# Design review: a minibinder against NuoE

The binder covered a surface of bacterial NADH-quinone oxidoreductase subunit NuoE that ran from an N-terminal helical face, across an aromatic patch, to a cysteine-bearing loop and its neighbouring strands. All structures and effects described here came from computation, and none from experiment.

Target sequence: MIPETLRNELSEHCAHYPSRQVGLIYVLQKLQEHYGGWLPDEAIRQAADIVGVPEPEVEGVATFYNWFFREPVGKTIIACCDSISCYLCGCEAVIDRLKNRLGIEIGQTTPDGQFTLLPVVCLGNCDRAPSILVGDTLYERVTPEMVDEILARHSREAKEGRP

Starting binder, 90 residues: GSEAIYNRMMELAGEDEFEKMVVDEIMFVVMMAAGELKDEEFVRKHVRMMMNHPRERRVFERIMKKLKEEMEEERELLEEVERKVKEFLQ

Backbone model:
Amino acid sequence: MIPETLRNELSEHCAHYPSRQVGLIYVLQKLQEHYGGWLPDEAIRQAADIVGVPEPEVEGVATFYNWFFREPVGKTIIACCDSISCYLCGCEAVIDRLKNRLGIEIGQTTPDGQFTLLPVVCLGNCDRAPSILVGDTLYERVTPEMVDEILARHSREAKEGRP
Amino acid sequence: GSEAIYNRMMELAGEDEFEKMVVDEIMFVVMMAAGELKDEEFVRKHVRMMMNHPRERRVFERIMKKLKEEMEEERELLEEVERKVKEFLQ
């Protein structure tokens, strides 16, 4: 459930966008922030009501974009390309190192809530594979050895509360 | 203005669902550049996501190039979009 003031604010903002889809993306992002980084079923219904579109349309948008999460996720998303091209360039070793260092499988979140490891469709960066996105940071030509430093960097920043 | 840019970007994306998604991201920057969207943190987040995703970045670059070639009346707004993108990547 969301405060009436937030609901009214989102509805008013949505009225000024050039399309309902652009407004829907904005509303979904704000609702995701409100619900702690993910979209429960209630958020889908709220977005549909606020924007004035059917719930199936909202669900389609919420599941299409990599930035929306329909289940609780960690503070930082690690997105790994698992395409055949990345596999041939050694992404399996990088993914294995991530699993071992984080103690989780793909699709899972670390117990401390810091990281979620997700597969993604090709990032379009096959000539610089293996590539991973950690939050909004792209790492290219990643080796298993680089994984340790990458994780340390993003763990330290999260603990210090930095932007 | 911003509606004309949106309509042209959607024409350039055609039936490509991925590119239509990127058009929506670009549109947030366009709206900010036009003074129609004030939420700077929201726009900065989307710019970083778009420009740090290689496939999305290429779509952005292609679309911006086409818009600058075709929409002389919108030249100043398009230049402001590019300035905002550069600022938000700093």

Binder helix 2 lay across target Q21, V22 and I25 and the aromatics F64, Y65 and W67. Helix 3 stretched from target Y26 to D136, and helix 4 met the loop around target L123. Each round applied several changes together to the incumbent, the best design so far, so no result isolated a single change.

## The helical face and its margins

Round 1 set E3R, F28I and P54L against NuoE, with essentially no predicted effect. Binder position 3 had no lasting contact either way. In helix 2, I28 kept target I25 but lost V22, while in helix 4, L54 traded target N125 and L138 for C122. Binder R55 and R58 lost their hydrogen bonds to that loop, and the starting design remained the incumbent.

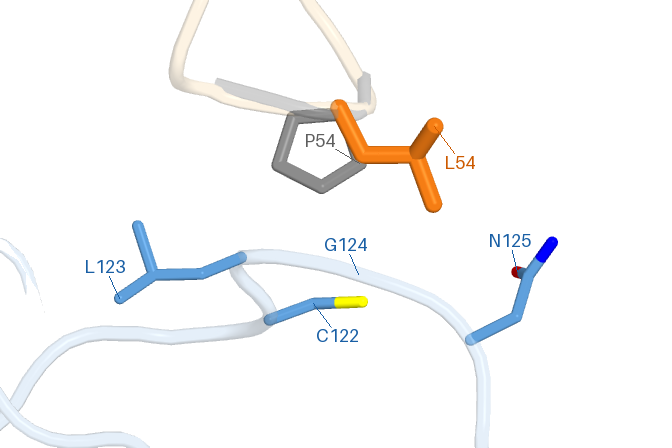
P54L near target C122, L123, G124 and N125, with the old binder laid onto the new pose (old side chain gray, new orange, target residues blue). Only one of the repeated predictions is pictured each time, with dashes for its possible hydrogen bonds; a bond that most other predictions lack is treated as absent in the text.

In round 2, the predicted effect of D24L, F42I and E56I on binding was detrimental. Binder D24 had hydrogen-bonded to target Q21 and Y65, which a leucine side chain cannot do, and F42 in helix 3 had rested on target Y26 and Q29. The variant could not be placed reliably, leaving the cause uncertain.

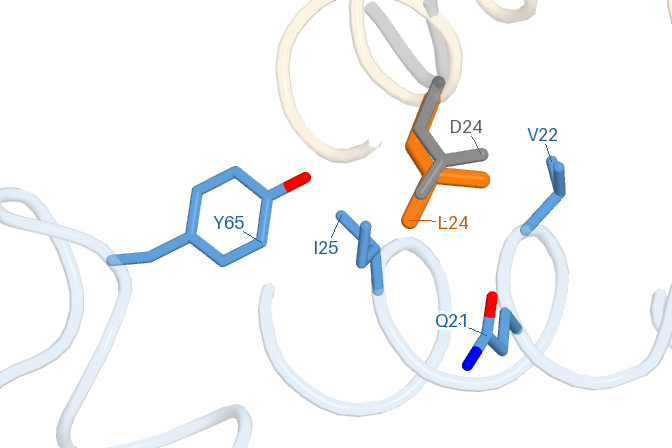
D24L beside target Q21, V22, I25 and Y65.

Round 3 tried D39Q, F42V and P54Q: modelled binding deteriorated versus the incumbent. The binder's loop residue D39 had formed a hydrogen bond to target Y26 and a salt bridge with K30. In an altered pose, Q39 met target I25 and F68, V42 met target I25 and Y65, and Q54 had no stable partner. Losing the charge pair and the ring may have let the binder shift.

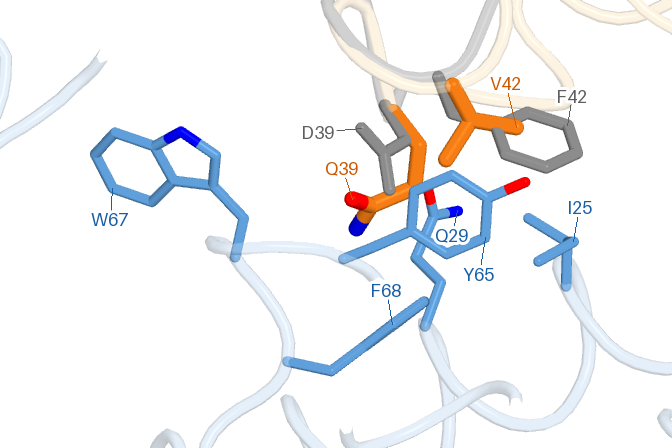
D39Q and F42V with target I25, Q29, Y65, W67 and F68, the old binder laid onto the new pose.

In silico, the affinity of round 4's D24K, F42Q and N52M variant declined sharply. No dependable pose emerged. Lysine put a long, positive side chain where a short acceptor had engaged target Q21 and Y65, and methionine removed the amide that had bonded to the target's D136 backbone.

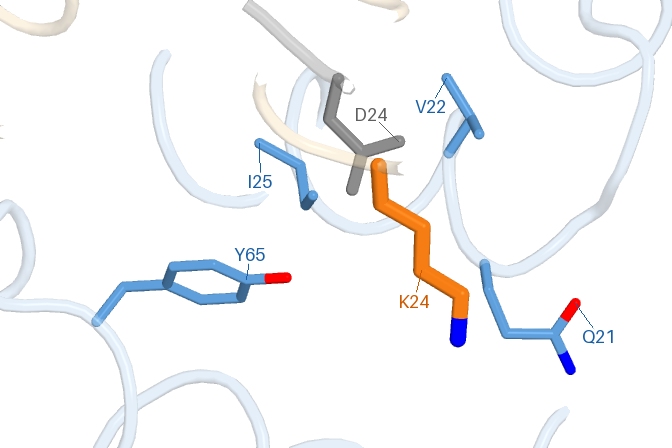
D24K beside target Q21, V22, I25 and Y65.

## From the strand edge to the central helix

Round 5 paired E25D, R48A and H53Y with the target, and the prediction was unfavorable. Binder D25 still touched target W67, and Y53 added target N66 and L133 to its L123 contact. A48, however, could not keep the salt bridge to target D136, and binder R55 lost its backbone bond to target L123. Those polar losses may have outweighed the extra packing.

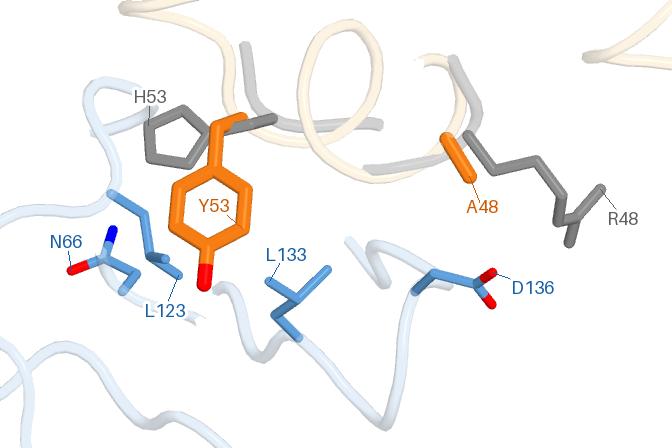
H53Y and R48A with target N66, L123, L133 and D136.

The computed effect of M21Y, F28M and D39V in round 6 was strongly detrimental. Binder M21 had lain against target F64 and Y65, and F28 against target V22 and I25, while valine at 39 left no charge for target K30. Without a trustworthy pose, these disturbances could not be weighed.

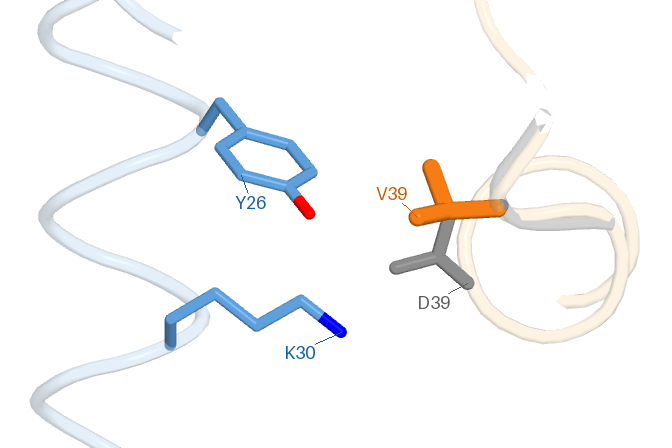
D39V near target Y26 and K30, the variant laid onto the earlier design's pose.

Round 7 tried D24N, H46Q and P54L: predicted binding improved over the incumbent. N24 kept the hydrogen bond to target Q21 but lost the one to Y65, and Q46 only grazed target W67, where histidine had packed. L54 formed a backbone hydrogen bond with target C122, plausibly because leucine has the backbone NH that proline lacks. P54L had also been in neutral round 1, so it could not simply be credited. All three changes were carried forward.

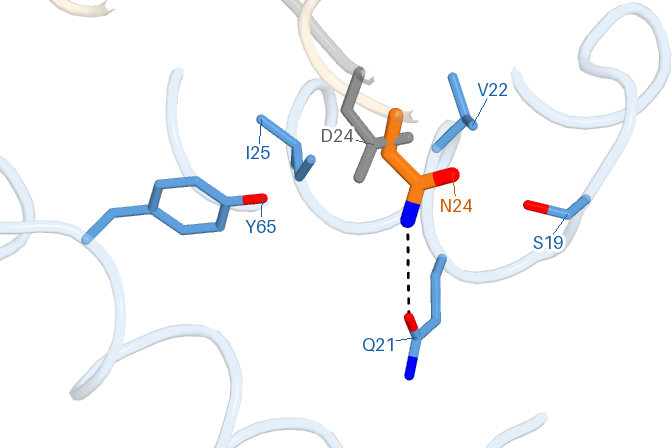
D24N among target S19, Q21, V22, I25 and Y65.

In round 8, the F28L, L37R and L54Q variant's computed affinity fell far below the incumbent's. L28 kept target I25 but gave up Y17 and V22, and Q54 lost both the packing and the backbone bond at target C122. A new hydrogen bond from binder loop residue R37 to target Y17 apparently did not compensate.

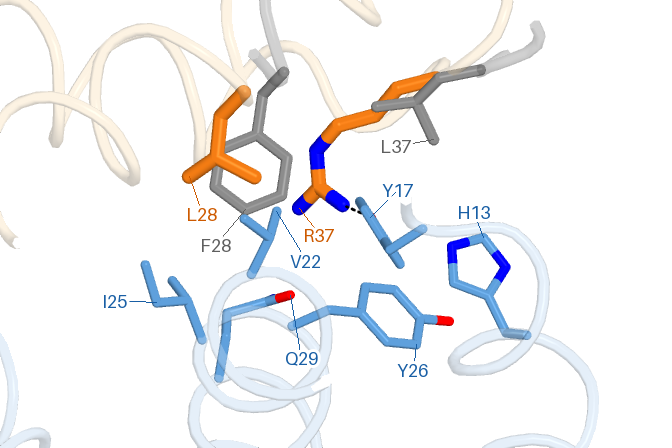
F28L and L37R with target H13, Y17, V22, I25, Y26 and Q29.

Round 9 set N24S, E25D and D39F against NuoE, with a very unfavorable prediction. The changes shortened the side chains facing target Q21, Y65 and W67 and removed the acid paired with target K30. The model settled on no reliable arrangement, so the new contacts were unknown.

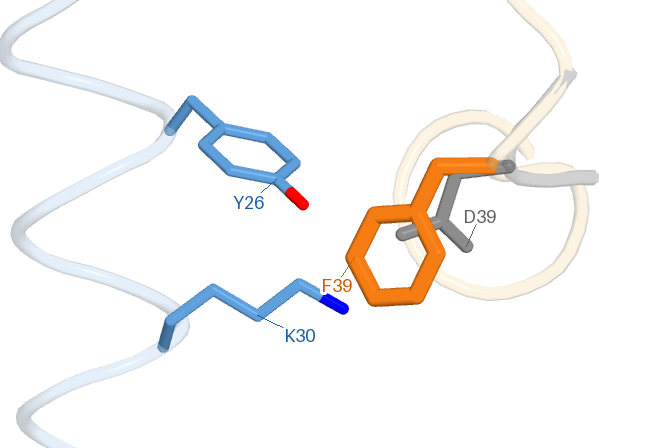
D39F near target Y26 and K30, the variant laid onto the earlier design's pose.

## The aromatic patch and flanking loops

In round 10, the modelled effect of M21V, R48S and R55G was severely detrimental. Binder M21 had spanned target V61, F64 and Y65, and R48 had paired with target D136, whereas R55 no longer had a regular partner. The shorter residues at 21 and 48 probably lacked the reach, though the pose was too uncertain to show it.

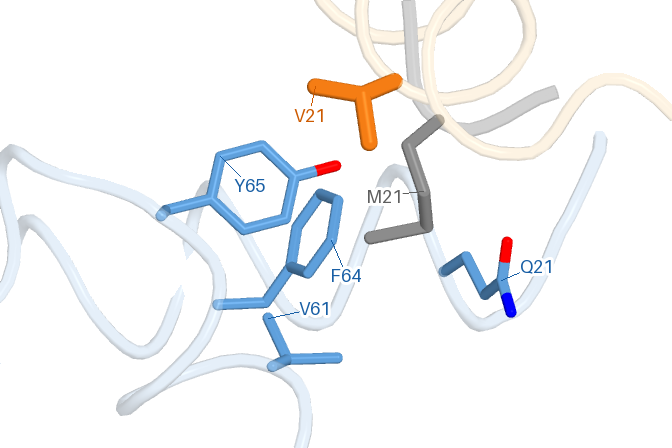
M21V with target Q21, V61, F64 and Y65.

Round 11 tried E25V, F28I and E56M: computed binding improved over the incumbent. V25 kept the packing on target Y65 and W67 without a charge, and I28 held target V22 and I25 while releasing Y17. In helix 4, M56 settled against target F64 and W67, where glutamate had only brushed W67. Replacing acids with nonpolar side chains likely suited this aromatic surface, and the variant became the incumbent.

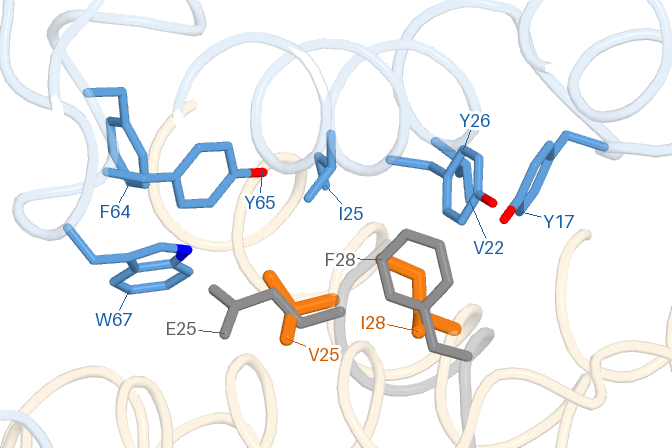
F28I and E25V with target Y17, V22, I25, Y26, F64, Y65 and W67.

In silico, the affinity of round 12's F18L, M50I and H53Y variant dropped steeply. I50 packed against target W67, and Y53 bonded to target N66 and lay on V120, L123 and L133. Yet L18 in helix 2 scarcely reached target F64, binder V25 lost target Y65, and binder L54 left target C122. The bulky tyrosine may have displaced its neighbour.

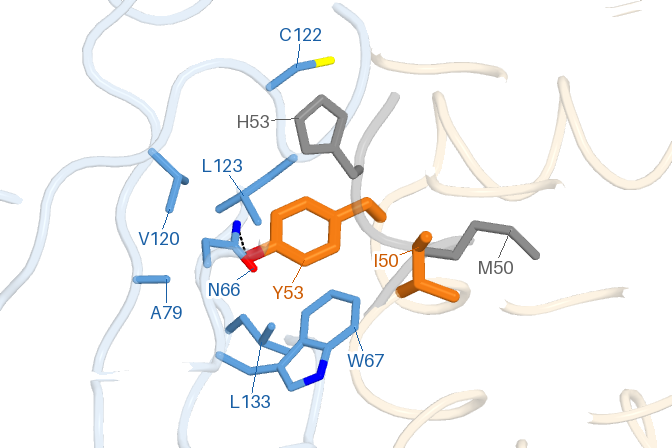
H53Y and M50I with target N66, W67, V120, C122, L123 and L133.

Round 13 paired F18L, L37F and D39P with the target, and the prediction was highly unfavorable. No convincing pose was found. The ring that had met target F64 was gone, and proline removed the charge facing target K30 while possibly distorting the binder's loop.

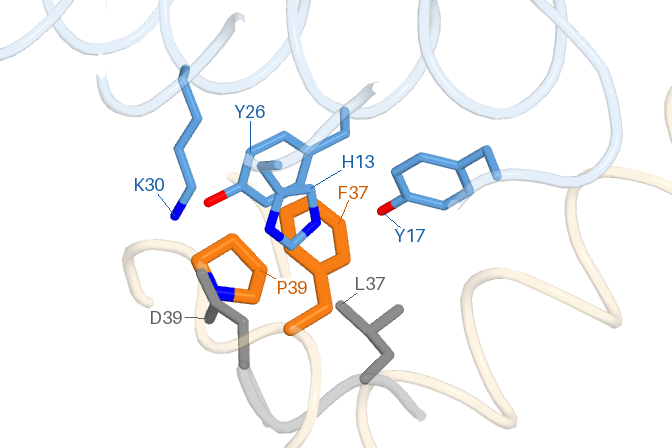
L37F and D39P near target H13, Y17, Y26 and K30, the variant laid onto the earlier design's pose.

## Along binder helix 2

The predicted effect of N24V, L37H and N52Y in round 14 was detrimental. V24 touched target Q21, V22 and I25 but gave up the hydrogen bond to Q21. H37 gained one to target Y17, and Y52 kept target L133 and L138. Target Y65 exchanged binder M21 and V25 for other partners, suggesting a less suitable seating of helix 2.

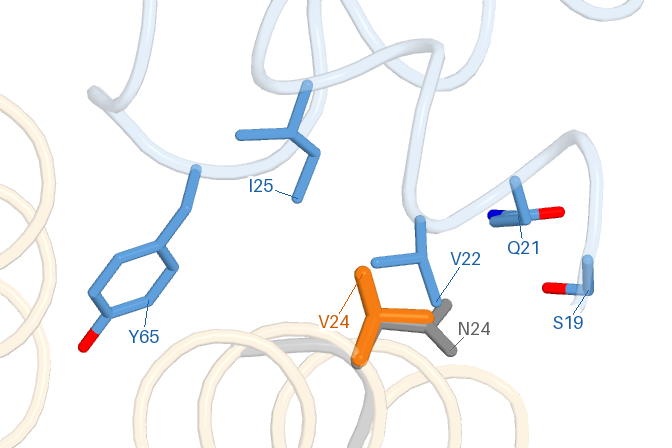
N24V among target S19, Q21, V22, I25 and Y65.

Round 15 tried M21I, M49V and L54I: modelled binding deteriorated greatly versus the incumbent. I21 lost target V61 and Y65 while gaining W67, V49 lost target L133 and D136, and I54 came away from target C122. All three new side chains branch next to the backbone, which may have cost reach or strained the helices.

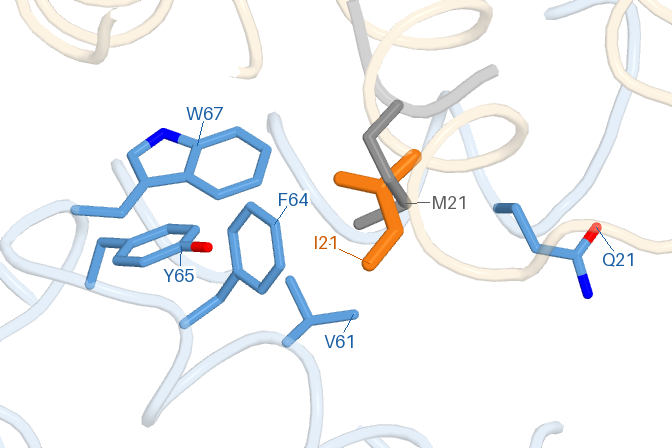
M21I with target Q21, V61, F64, Y65 and W67.

In round 16, the V25E, I28F and L54P variant's computed affinity declined relative to the incumbent. Each change restored a starting residue. F28 added target Y17 and Y26, but E25 lost target Y65, and P54 exchanged the backbone bond to target C122 for packing on N125 and L138. Broader contact at 28 apparently could not offset the losses.

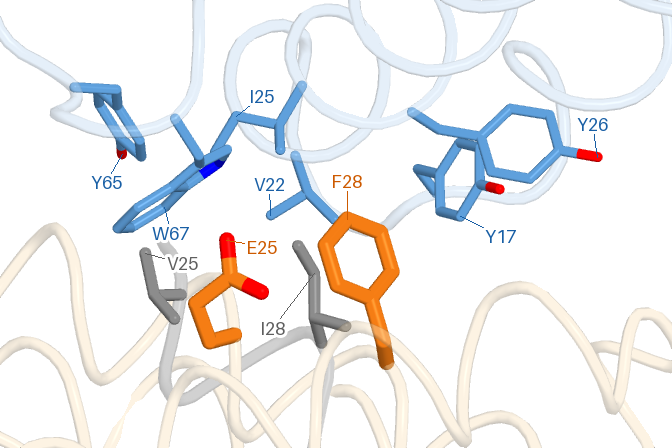
I28F and V25E with target Y17, V22, I25, Y26, Y65 and W67.

Round 17 set N24S, R48K and M56S against NuoE, with an unfavorable prediction. S24 lost the hydrogen bond to target Q21, and S56 no longer reached target F64 or W67. K48 touched target D136 without forming the salt bridge, suggesting that positive charge alone did not replace arginine.

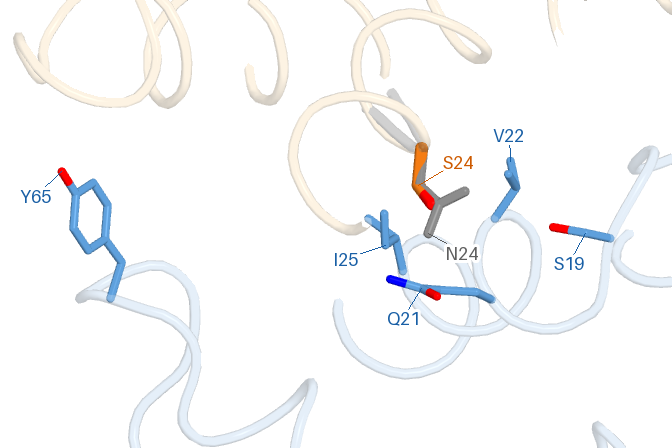
N24S among target S19, Q21, V22, I25 and Y65.

In round 18, the computed effect of F18M, M50L and R83E was detrimental. M18 still met target F64, L50 packed against target W67, and position 83 in helix 5 stayed out of contact. Binder V25 and M56 both lost target W67, so the new packing may have come at their expense.

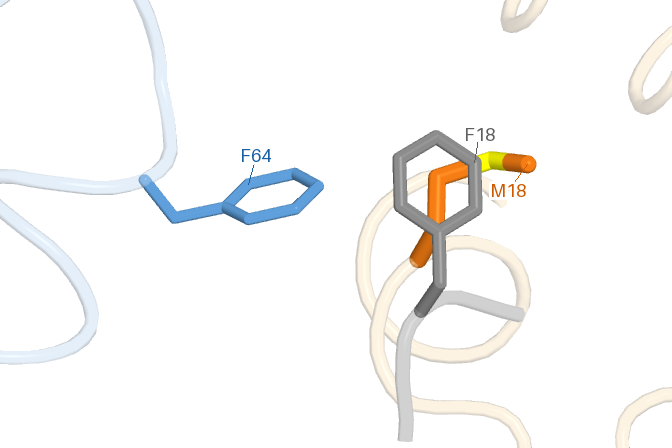
F18M beside target F64.

## The whole interface

The best design came from round 11 and carried D24N, E25V, F28I, H46Q, P54L and E56M. Its predicted binding was far better than the starting design's, and its interface was modelled with confidence.

Final binder: GSEAIYNRMMELAGEDEFEKMVVNVIMIVVMMAAGELKDEEFVRKQVRMMMNHLRMRRVFERIMKKLKEEMEEERELLEEVERKVKEFLQ

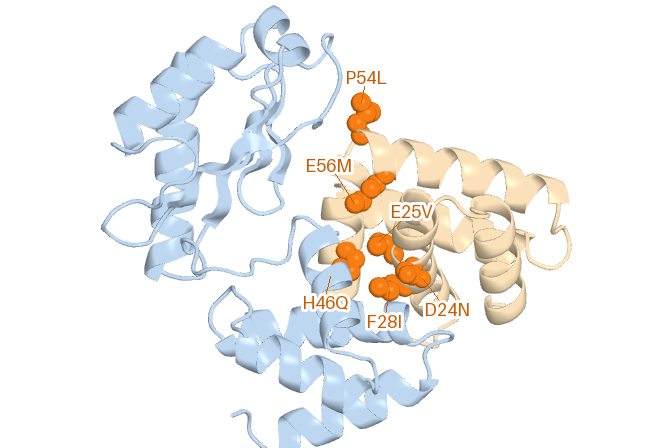
The final complex, with the target pale blue, the binder pale orange and side chains that differ from the start as orange spheres.

The predictions favored nonpolar side chains over the target's F64, Y65 and W67, supplied by binder F18, M21, V25, M49 and M56. On the helical face, they favored similar packing from binder I28 and F42 across target V22, I25 and Y26. Binder Y6, M27 and M31 covered the target's Y17 to S19 loop but were never varied.

Around that packing, the favored polar contacts were a binder amide at 24 for target Q21, aspartate at 39 for target K30, glutamine at 46 for target Q29 and W67, and arginine at 48 for target D136. Leucine at 54 offered both packing and a backbone hydrogen bond to target C122.

The predictions disfavored every variant that replaced binder F18, M21, D39, F42 or R48, put tyrosine at 53, or used anything but aspartate or asparagine at 24. Because the changes came in groups, each preference remained an inference. Taken together, they favored keeping these anchors over adding peripheral contacts at their cost.